# Nanobody variants against a Burkholderia TPR repeat-containing protein

Target sequence: MKLDPANRLALEATGIAAIRRNRPDAAVGIFEGMNRAYPDDAHVIANLAVAYRRTGRIDDAMQLYRRVKTLNPPLAQWLYDEELEGVATP

Starting nanobody, numbered sequentially along the chain: QVQLVESGGGMVQPGGSLRLSCAASGFTFGNYSMSWVRRAPGKGPEWVSYIRGNGGSTIYADSVKGRFTISRDNAKNTLYLQMNSLKPEDTALYYCARYDRIRLGNPDYWGQGTQVTVSS

Co-folded model of the target and the binder:
Amino acid sequence: MKLDPANRLALEATGIAAIRRNRPDAAVGIFEGMNRAYPDDAHVIANLAVAYRRTGRIDDAMQLYRRVKTLNPPLAQWLYDEELEGVATP
Amino acid sequence: QVQLVESGGGMVQPGGSLRLSCAASGFTFGNYSMSWVRRAPGKGPEWVSYIRGNGGSTIYADSVKGRFTISRDNAKNTLYLQMNSLKPEDTALYYCARYDRIRLGNPDYWGQGTQVTVSS
């Protein structure tokens, strides 16, 4: 079941605030819930990838990056440039 | 205050070329990834090209690959789009957009746009 647009915006803002306050573990919970509600929303997927990377779940973040790359190439490139470059494991 | 000012648009025949500029001020330009986005009459925004803050990564929409080249001069705080082999479907208002480092990759500032019209 998709969330209302207002609820989506509120959850997104809450998850982003958690990232900005260096609480990526809280952001994981929020963006995982949003990803279940909006499985093809590239911004939700990218935000979850940031939260995964910042909690040390690098392989999970890279899987999501690949999905963002097919959905929204500039967002994917931004995500790679700002969060994922240099942290990928061989 | 963050300002982005596009210029260099105009009318050109099919097959022609234009070079767009985006003058940036009010922020450390080299720290921010940028895109060109266009809006054709009666259509929503269409992403055209992206460049990393240091210039090290560039990508293009399939519709413009091989014809358009994005570049930046961080010493002059200017973003460029070289448009070659222009087609009527390239007719649009062209904006430069800054990627927000805080809002996790959402564009946060846009210029006023510069009009490109490609017609016989």

All structures and outcomes here are computed, and none has been confirmed by experiment.

## Mutant 1

Problem: What follows from changing Arg101 to Ile and Gly105 to Phe in the binder's CDR3?

Solution: The mutant ranks worse than the start. Both original residues only graze target Trp78, with Gly105 also near His43 and Leu75. Phenylalanine may crowd that spot, but no reliable pose emerges to show it.

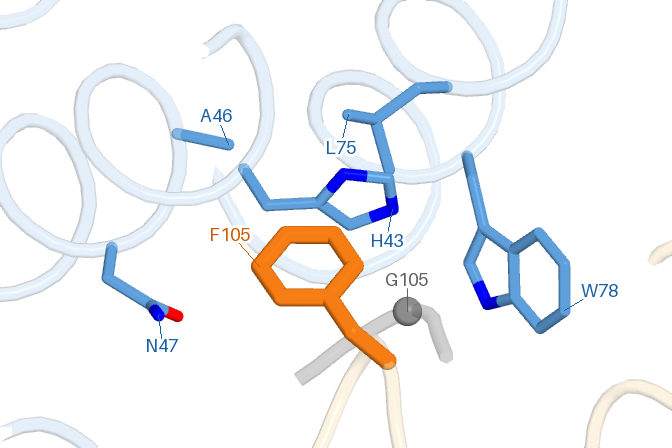
Gly105 to Phe (old in gray, new in orange), with target His43, Leu75 and Trp78 in blue. The close-ups each come from a single predicted structure, whose polar contacts are dashed; the text goes by what most predictions agree on, which may be fewer bonds.

## Mutant 2

Problem: How does the binder fare with Tyr50 to Leu in CDR2 and Leu104 to Thr in CDR3?

Solution: It is a far poorer predicted binder and cannot be placed confidently. In the incumbent, Tyr50 lies against target Pro74, Gln77 and Trp78 and hydrogen-bonds to Asp81, while Leu104 meets Ile16, Asn47 and Trp78. Losing a ring, its hydroxyl and part of a hydrophobic side chain probably weakens both patches.

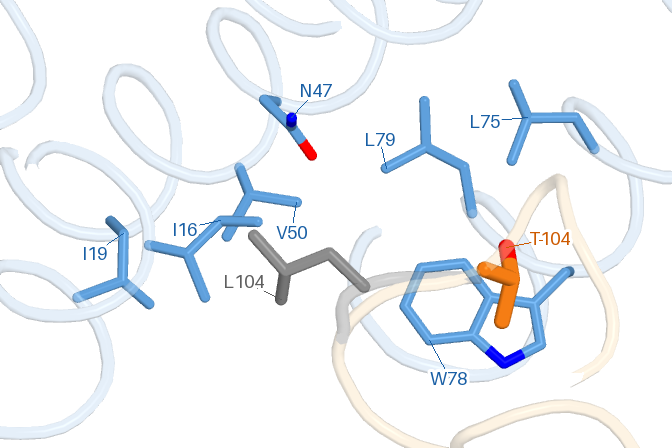
Leu104 to Thr, overlaid on the earlier pose, with target Ile16, Asn47 and Trp78.

## Mutant 3

Problem: What about Ser57 to Ile in CDR2 with Leu104 to Pro?

Solution: The pair is predicted to destabilize the complex, leaving its geometry uncertain. Ser57 touches target Gln77 and hydrogen-bonds to Asp81, a bond isoleucine's side chain cannot make. Proline may also bend CDR3 and surrender leucine's packing.

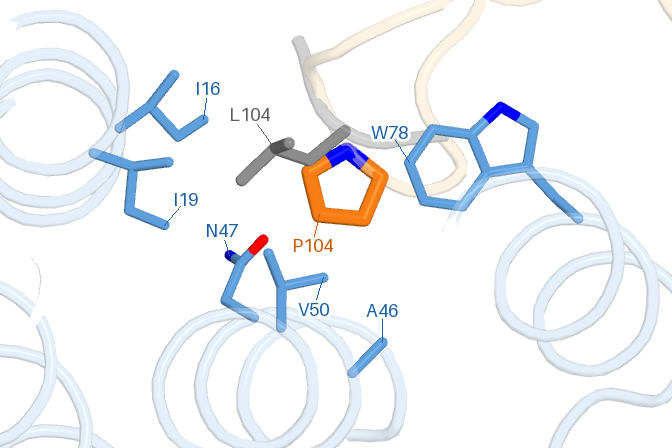
Leu104 to Pro beside target Ile16, Asn47 and Trp78.

## Mutant 4

Problem: CDR3 takes Gly105 to Leu and Asn106 to Thr. What happens?

Solution: This ranks worse, with no dependable pose. Asn106 rests against target His43 and hydrogen-bonds to it. Threonine may not reach as far, and leucine may not fit where glycine does.

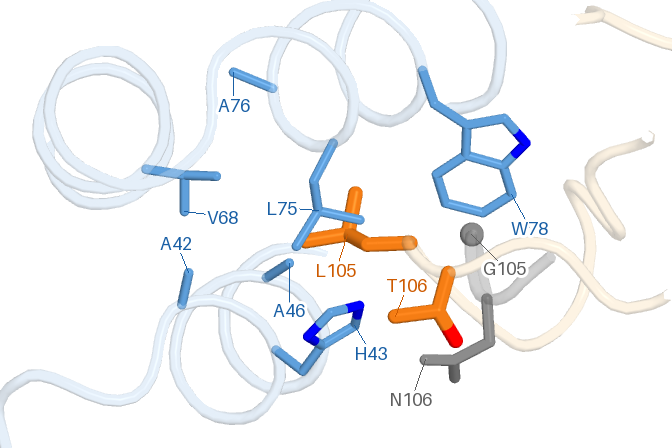
Gly105 to Leu and Asn106 to Thr, overlaid on the earlier pose, near target His43, Leu75 and Trp78.

## Mutant 5

Problem: What is the effect of Arg52 to Ser in CDR2 with Arg103 to Ala in CDR3?

Solution: The result is a poorer predicted binder of uncertain placement. Arg52 forms salt bridges with target Asp81 and Glu85 and hydrogen-bonds to the Asp81 backbone, whereas Arg103 merely brushes Ile16. Losing Arg52 is the likelier cause, though it is not isolated.

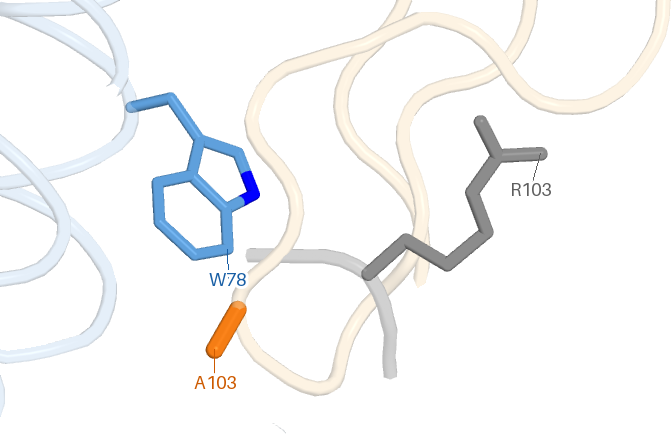
Arg103 to Ala, overlaid on the earlier pose, with target Trp78.

## Mutant 6

Problem: How do the binder replacements Arg52 to Leu and Asn106 to Ile rank?

Solution: They rank worse. No trustworthy pose results, but these hydrocarbon side chains cannot reproduce the salt bridges to target Asp81 and Glu85 or the hydrogen bond to His43.

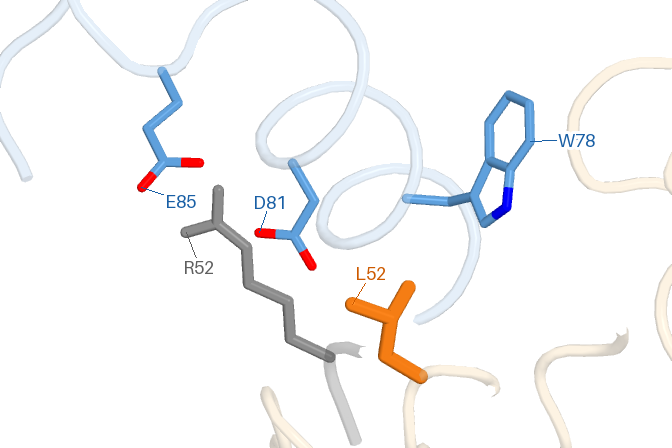
Arg52 to Leu beside target Trp78, Asp81 and Glu85.

## Mutant 7

Problem: What does the binder's Ser57 to Phe do alone?

Solution: It is predicted to destabilize the complex. The new contacts are unresolved, but a small hydroxyl group probably suits target Gln77 and Asp81 better than a bulky nonpolar ring.

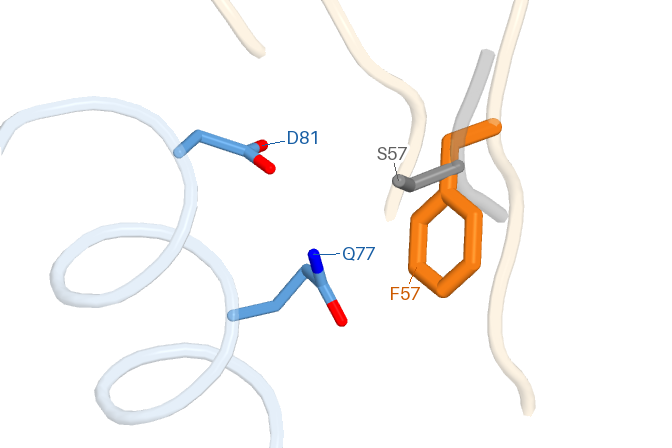
Ser57 to Phe beside target Gln77 and Asp81.

## Mutant 8

Problem: How does Tyr50 to Lys in CDR2 fare?

Solution: It ranks far worse and has no convincing pose. Lysine could in principle pair with target Asp81, but charge apparently cannot replace a ring lying across Pro74, Gln77 and Trp78.

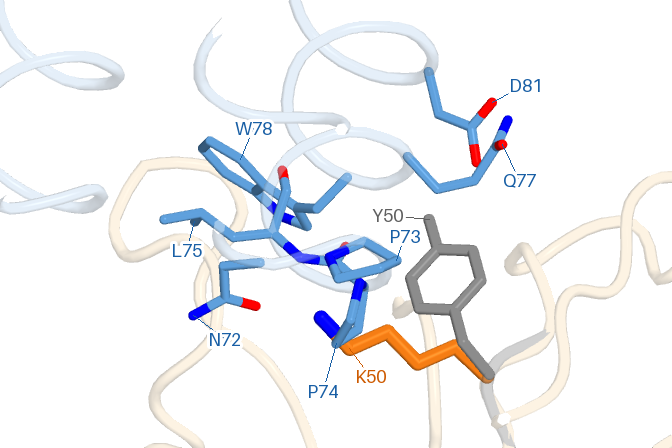
Tyr50 to Lys, overlaid on the earlier pose, with target Pro74, Gln77, Trp78 and Asp81.

## Mutant 9

Problem: What comes of Tyr99 to Trp and Asn106 to Arg in CDR3?

Solution: This is a better predicted binder and replaces the start as the incumbent. Position 99 extends its contact from target Trp78 to Pro74 and Leu75. Arg106 stays against target His43, trading the hydrogen bond for a salt bridge with Glu12, despite the nearby positive charge of Arg8. Either replacement could supply the gain.

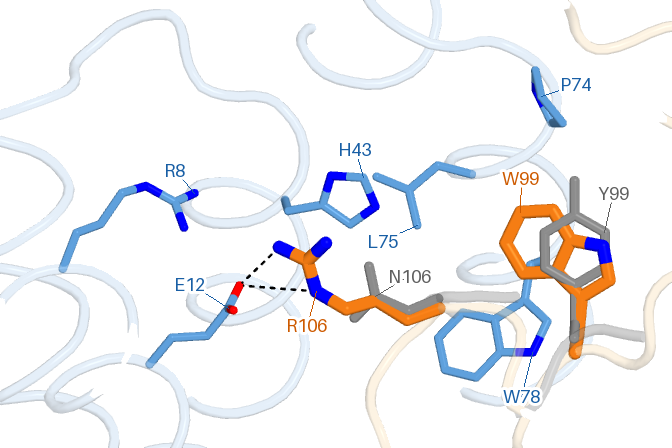
Tyr99 to Trp and Asn106 to Arg among target Arg8, Glu12, His43, Pro74, Leu75 and Trp78.

## Mutant 10

Problem: What does Asp100 to Ser in CDR3 do?

Solution: It is predicted to stabilize the complex and is carried forward. Either residue only skims target Trp78, but the binder's neighboring Arg101 gains a salt bridge with target Glu82. Removing the adjacent negative charge may free that arginine.

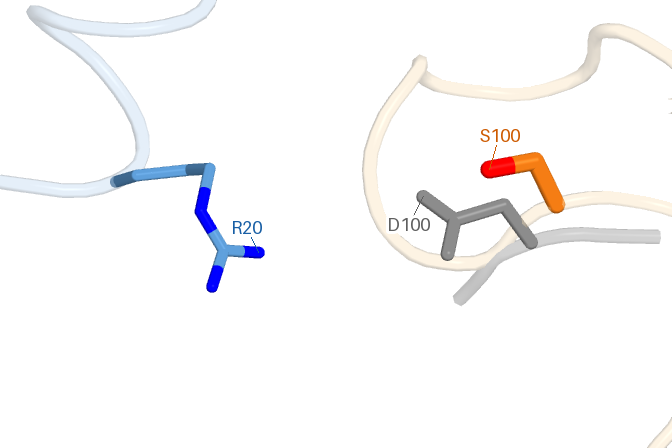
Asp100 to Ser with target Arg20.

## Mutant 11

Problem: How does CDR2 respond to Ser57 to Phe with Ile59 to Tyr?

Solution: The mutant ranks far worse, with no reliable placement. Ser57's bond to target Asp81 is removed, and a larger ring replaces Ile59, which lies against Pro73, Pro74 and Gln77. Tyrosine may add to the penalty seen in mutant 7, though the backgrounds differ.

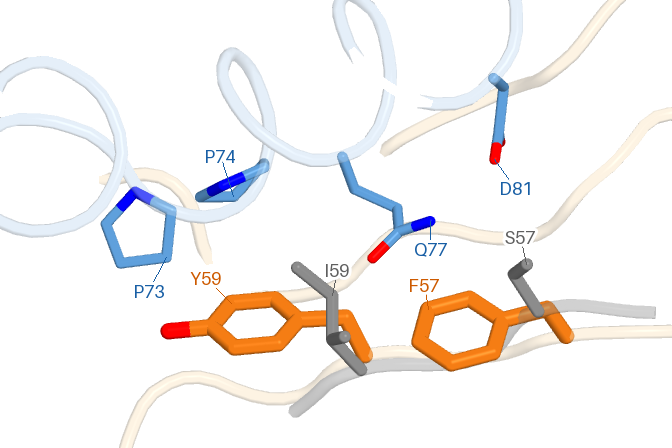
Ser57 to Phe and Ile59 to Tyr beside target Pro73, Pro74, Gln77 and Asp81.

## Mutant 12

Problem: What follows from Ser33 to Thr in CDR1 and Gly105 to Ser in CDR3?

Solution: A far poorer predicted binder results. Position 33 loses a faint contact with target Trp78 and still grazes Glu82. Position 105 keeps its backbone hydrogen bond to target His43 and adds packing against Leu75, while Tyr50 gains a bond to the Trp78 backbone. However, Arg101 loses its salt bridge with target Glu82, which may outweigh these additions.

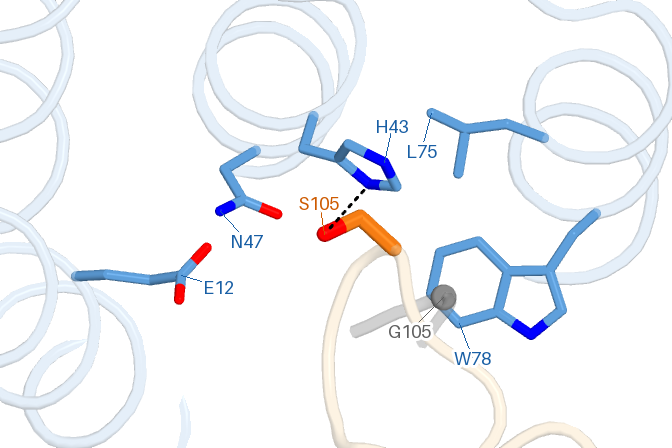
Gly105 to Ser near target His43, Leu75 and Trp78.

## Mutant 13

Problem: How does Gly30 to Ser in CDR1 fare with the reversal Trp99 to Tyr?

Solution: The mutant ranks better and becomes the incumbent. Position 30 has no lasting target contact before or after, and Tyr99 keeps target Trp78 while giving up Pro74 and Leu75. The contacts do not explain the gain.

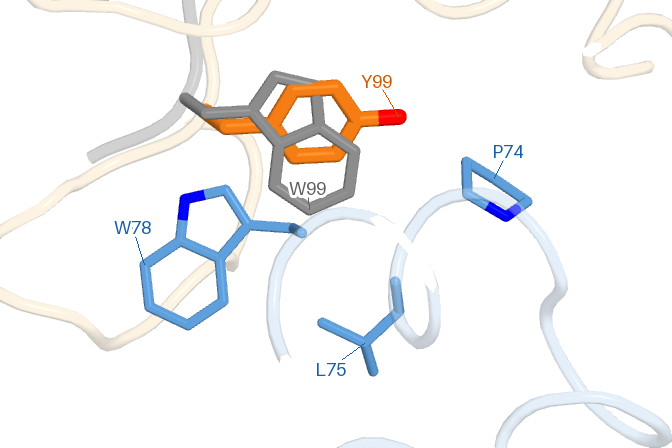
Trp99 to Tyr beside target Pro74, Leu75 and Trp78.

## Mutant 14

Problem: The binder takes Ser33 to Gln and Arg52 to Leu. What happens?

Solution: The pair is predicted to destabilize the complex greatly, and no clear pose emerges. Leucine cannot keep the salt bridges to target Asp81 and Glu85. Glutamine may also crowd Trp78 and Glu82, which Ser33 only brushes.

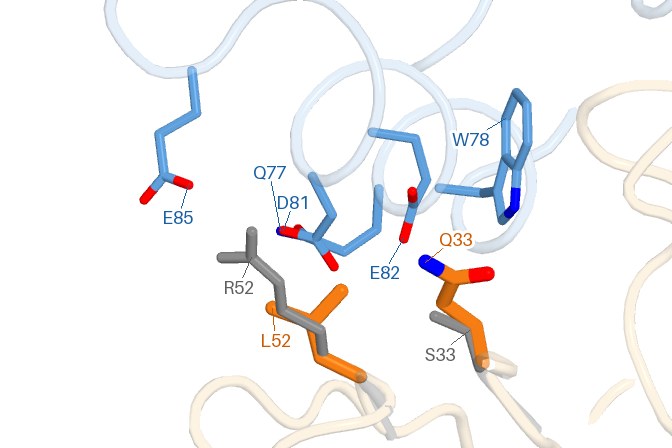
Ser33 to Gln and Arg52 to Leu, overlaid on the earlier pose, with target Trp78, Asp81, Glu82 and Glu85.

## Mutant 15

Problem: What do Arg103 to Gln and Pro107 to Leu do in CDR3?

Solution: They give a better predicted binder, and both are kept. In the incumbent, Arg103 forms a salt bridge with target Glu12, whereas Gln103 only grazes Ile16. Position 107 loses its light touch on target His43. Binder Trp47 and Ile102 also part from target Pro73 and Arg20, respectively. These losses leave the improvement unexplained.

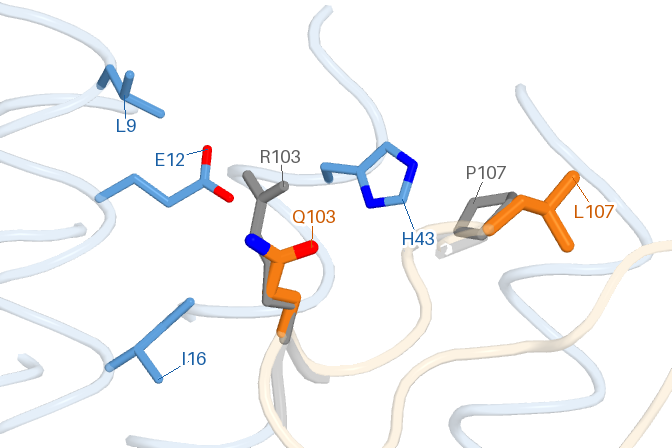
Arg103 to Gln and Pro107 to Leu near target Glu12, Ile16 and His43.

## Mutant 16

Problem: How does Tyr50 to Trp in CDR2 rank?

Solution: It ranks far worse, and its placement is uncertain. Tryptophan is aromatic too, but it lacks the hydroxyl for target Asp81 and may be too large beside Pro74, Gln77 and Trp78.

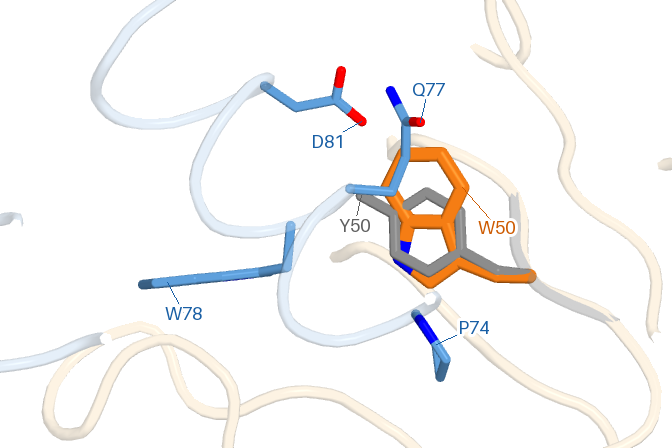
Tyr50 to Trp, overlaid on the earlier pose, with target Pro74, Gln77, Trp78 and Asp81.

## What the predictions favor

Mutant 15 is the best overall, ranking far better than the start with a confidently predicted interface. It carries Gly30 to Ser, Asp100 to Ser, Arg103 to Gln, Asn106 to Arg and Pro107 to Leu.

Final sequence: QVQLVESGGGMVQPGGSLRLSCAASGFTFSNYSMSWVRRAPGKGPEWVSYIRGNGGSTIYADSVKGRFTISRDNAKNTLYLQMNSLKPEDTALYYCARYSRIQLGRLDYWGQGTQVTVSS

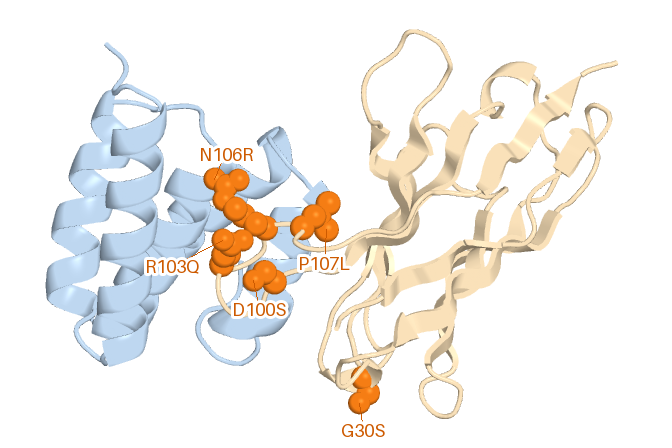
The final complex, with the target pale blue, the binder pale orange and side chains that differ from the start as orange spheres.

The predictions favor a binder that surrounds target Trp78 and pairs with nearby acidic residues. In CDR2, that means tyrosine at 50 for packing and a bond to target Asp81, arginine at 52 for Asp81 and Glu85, and a small hydroxyl side chain at 57. Binder Ile59 and framework Trp47 cover target Pro73 and Pro74, respectively.

In CDR3, Tyr99 and Leu104 supply hydrophobic contact with target Trp78, while Arg101 and Arg106 reach Glu82 and Glu12. Neutral serine is favored over aspartate at 100.

The clearest things to avoid are replacing Tyr50 and putting bulk at 57. Paired replacements also argue against removing Arg52 or Leu104 and against enlarging Ser33 or Gly105.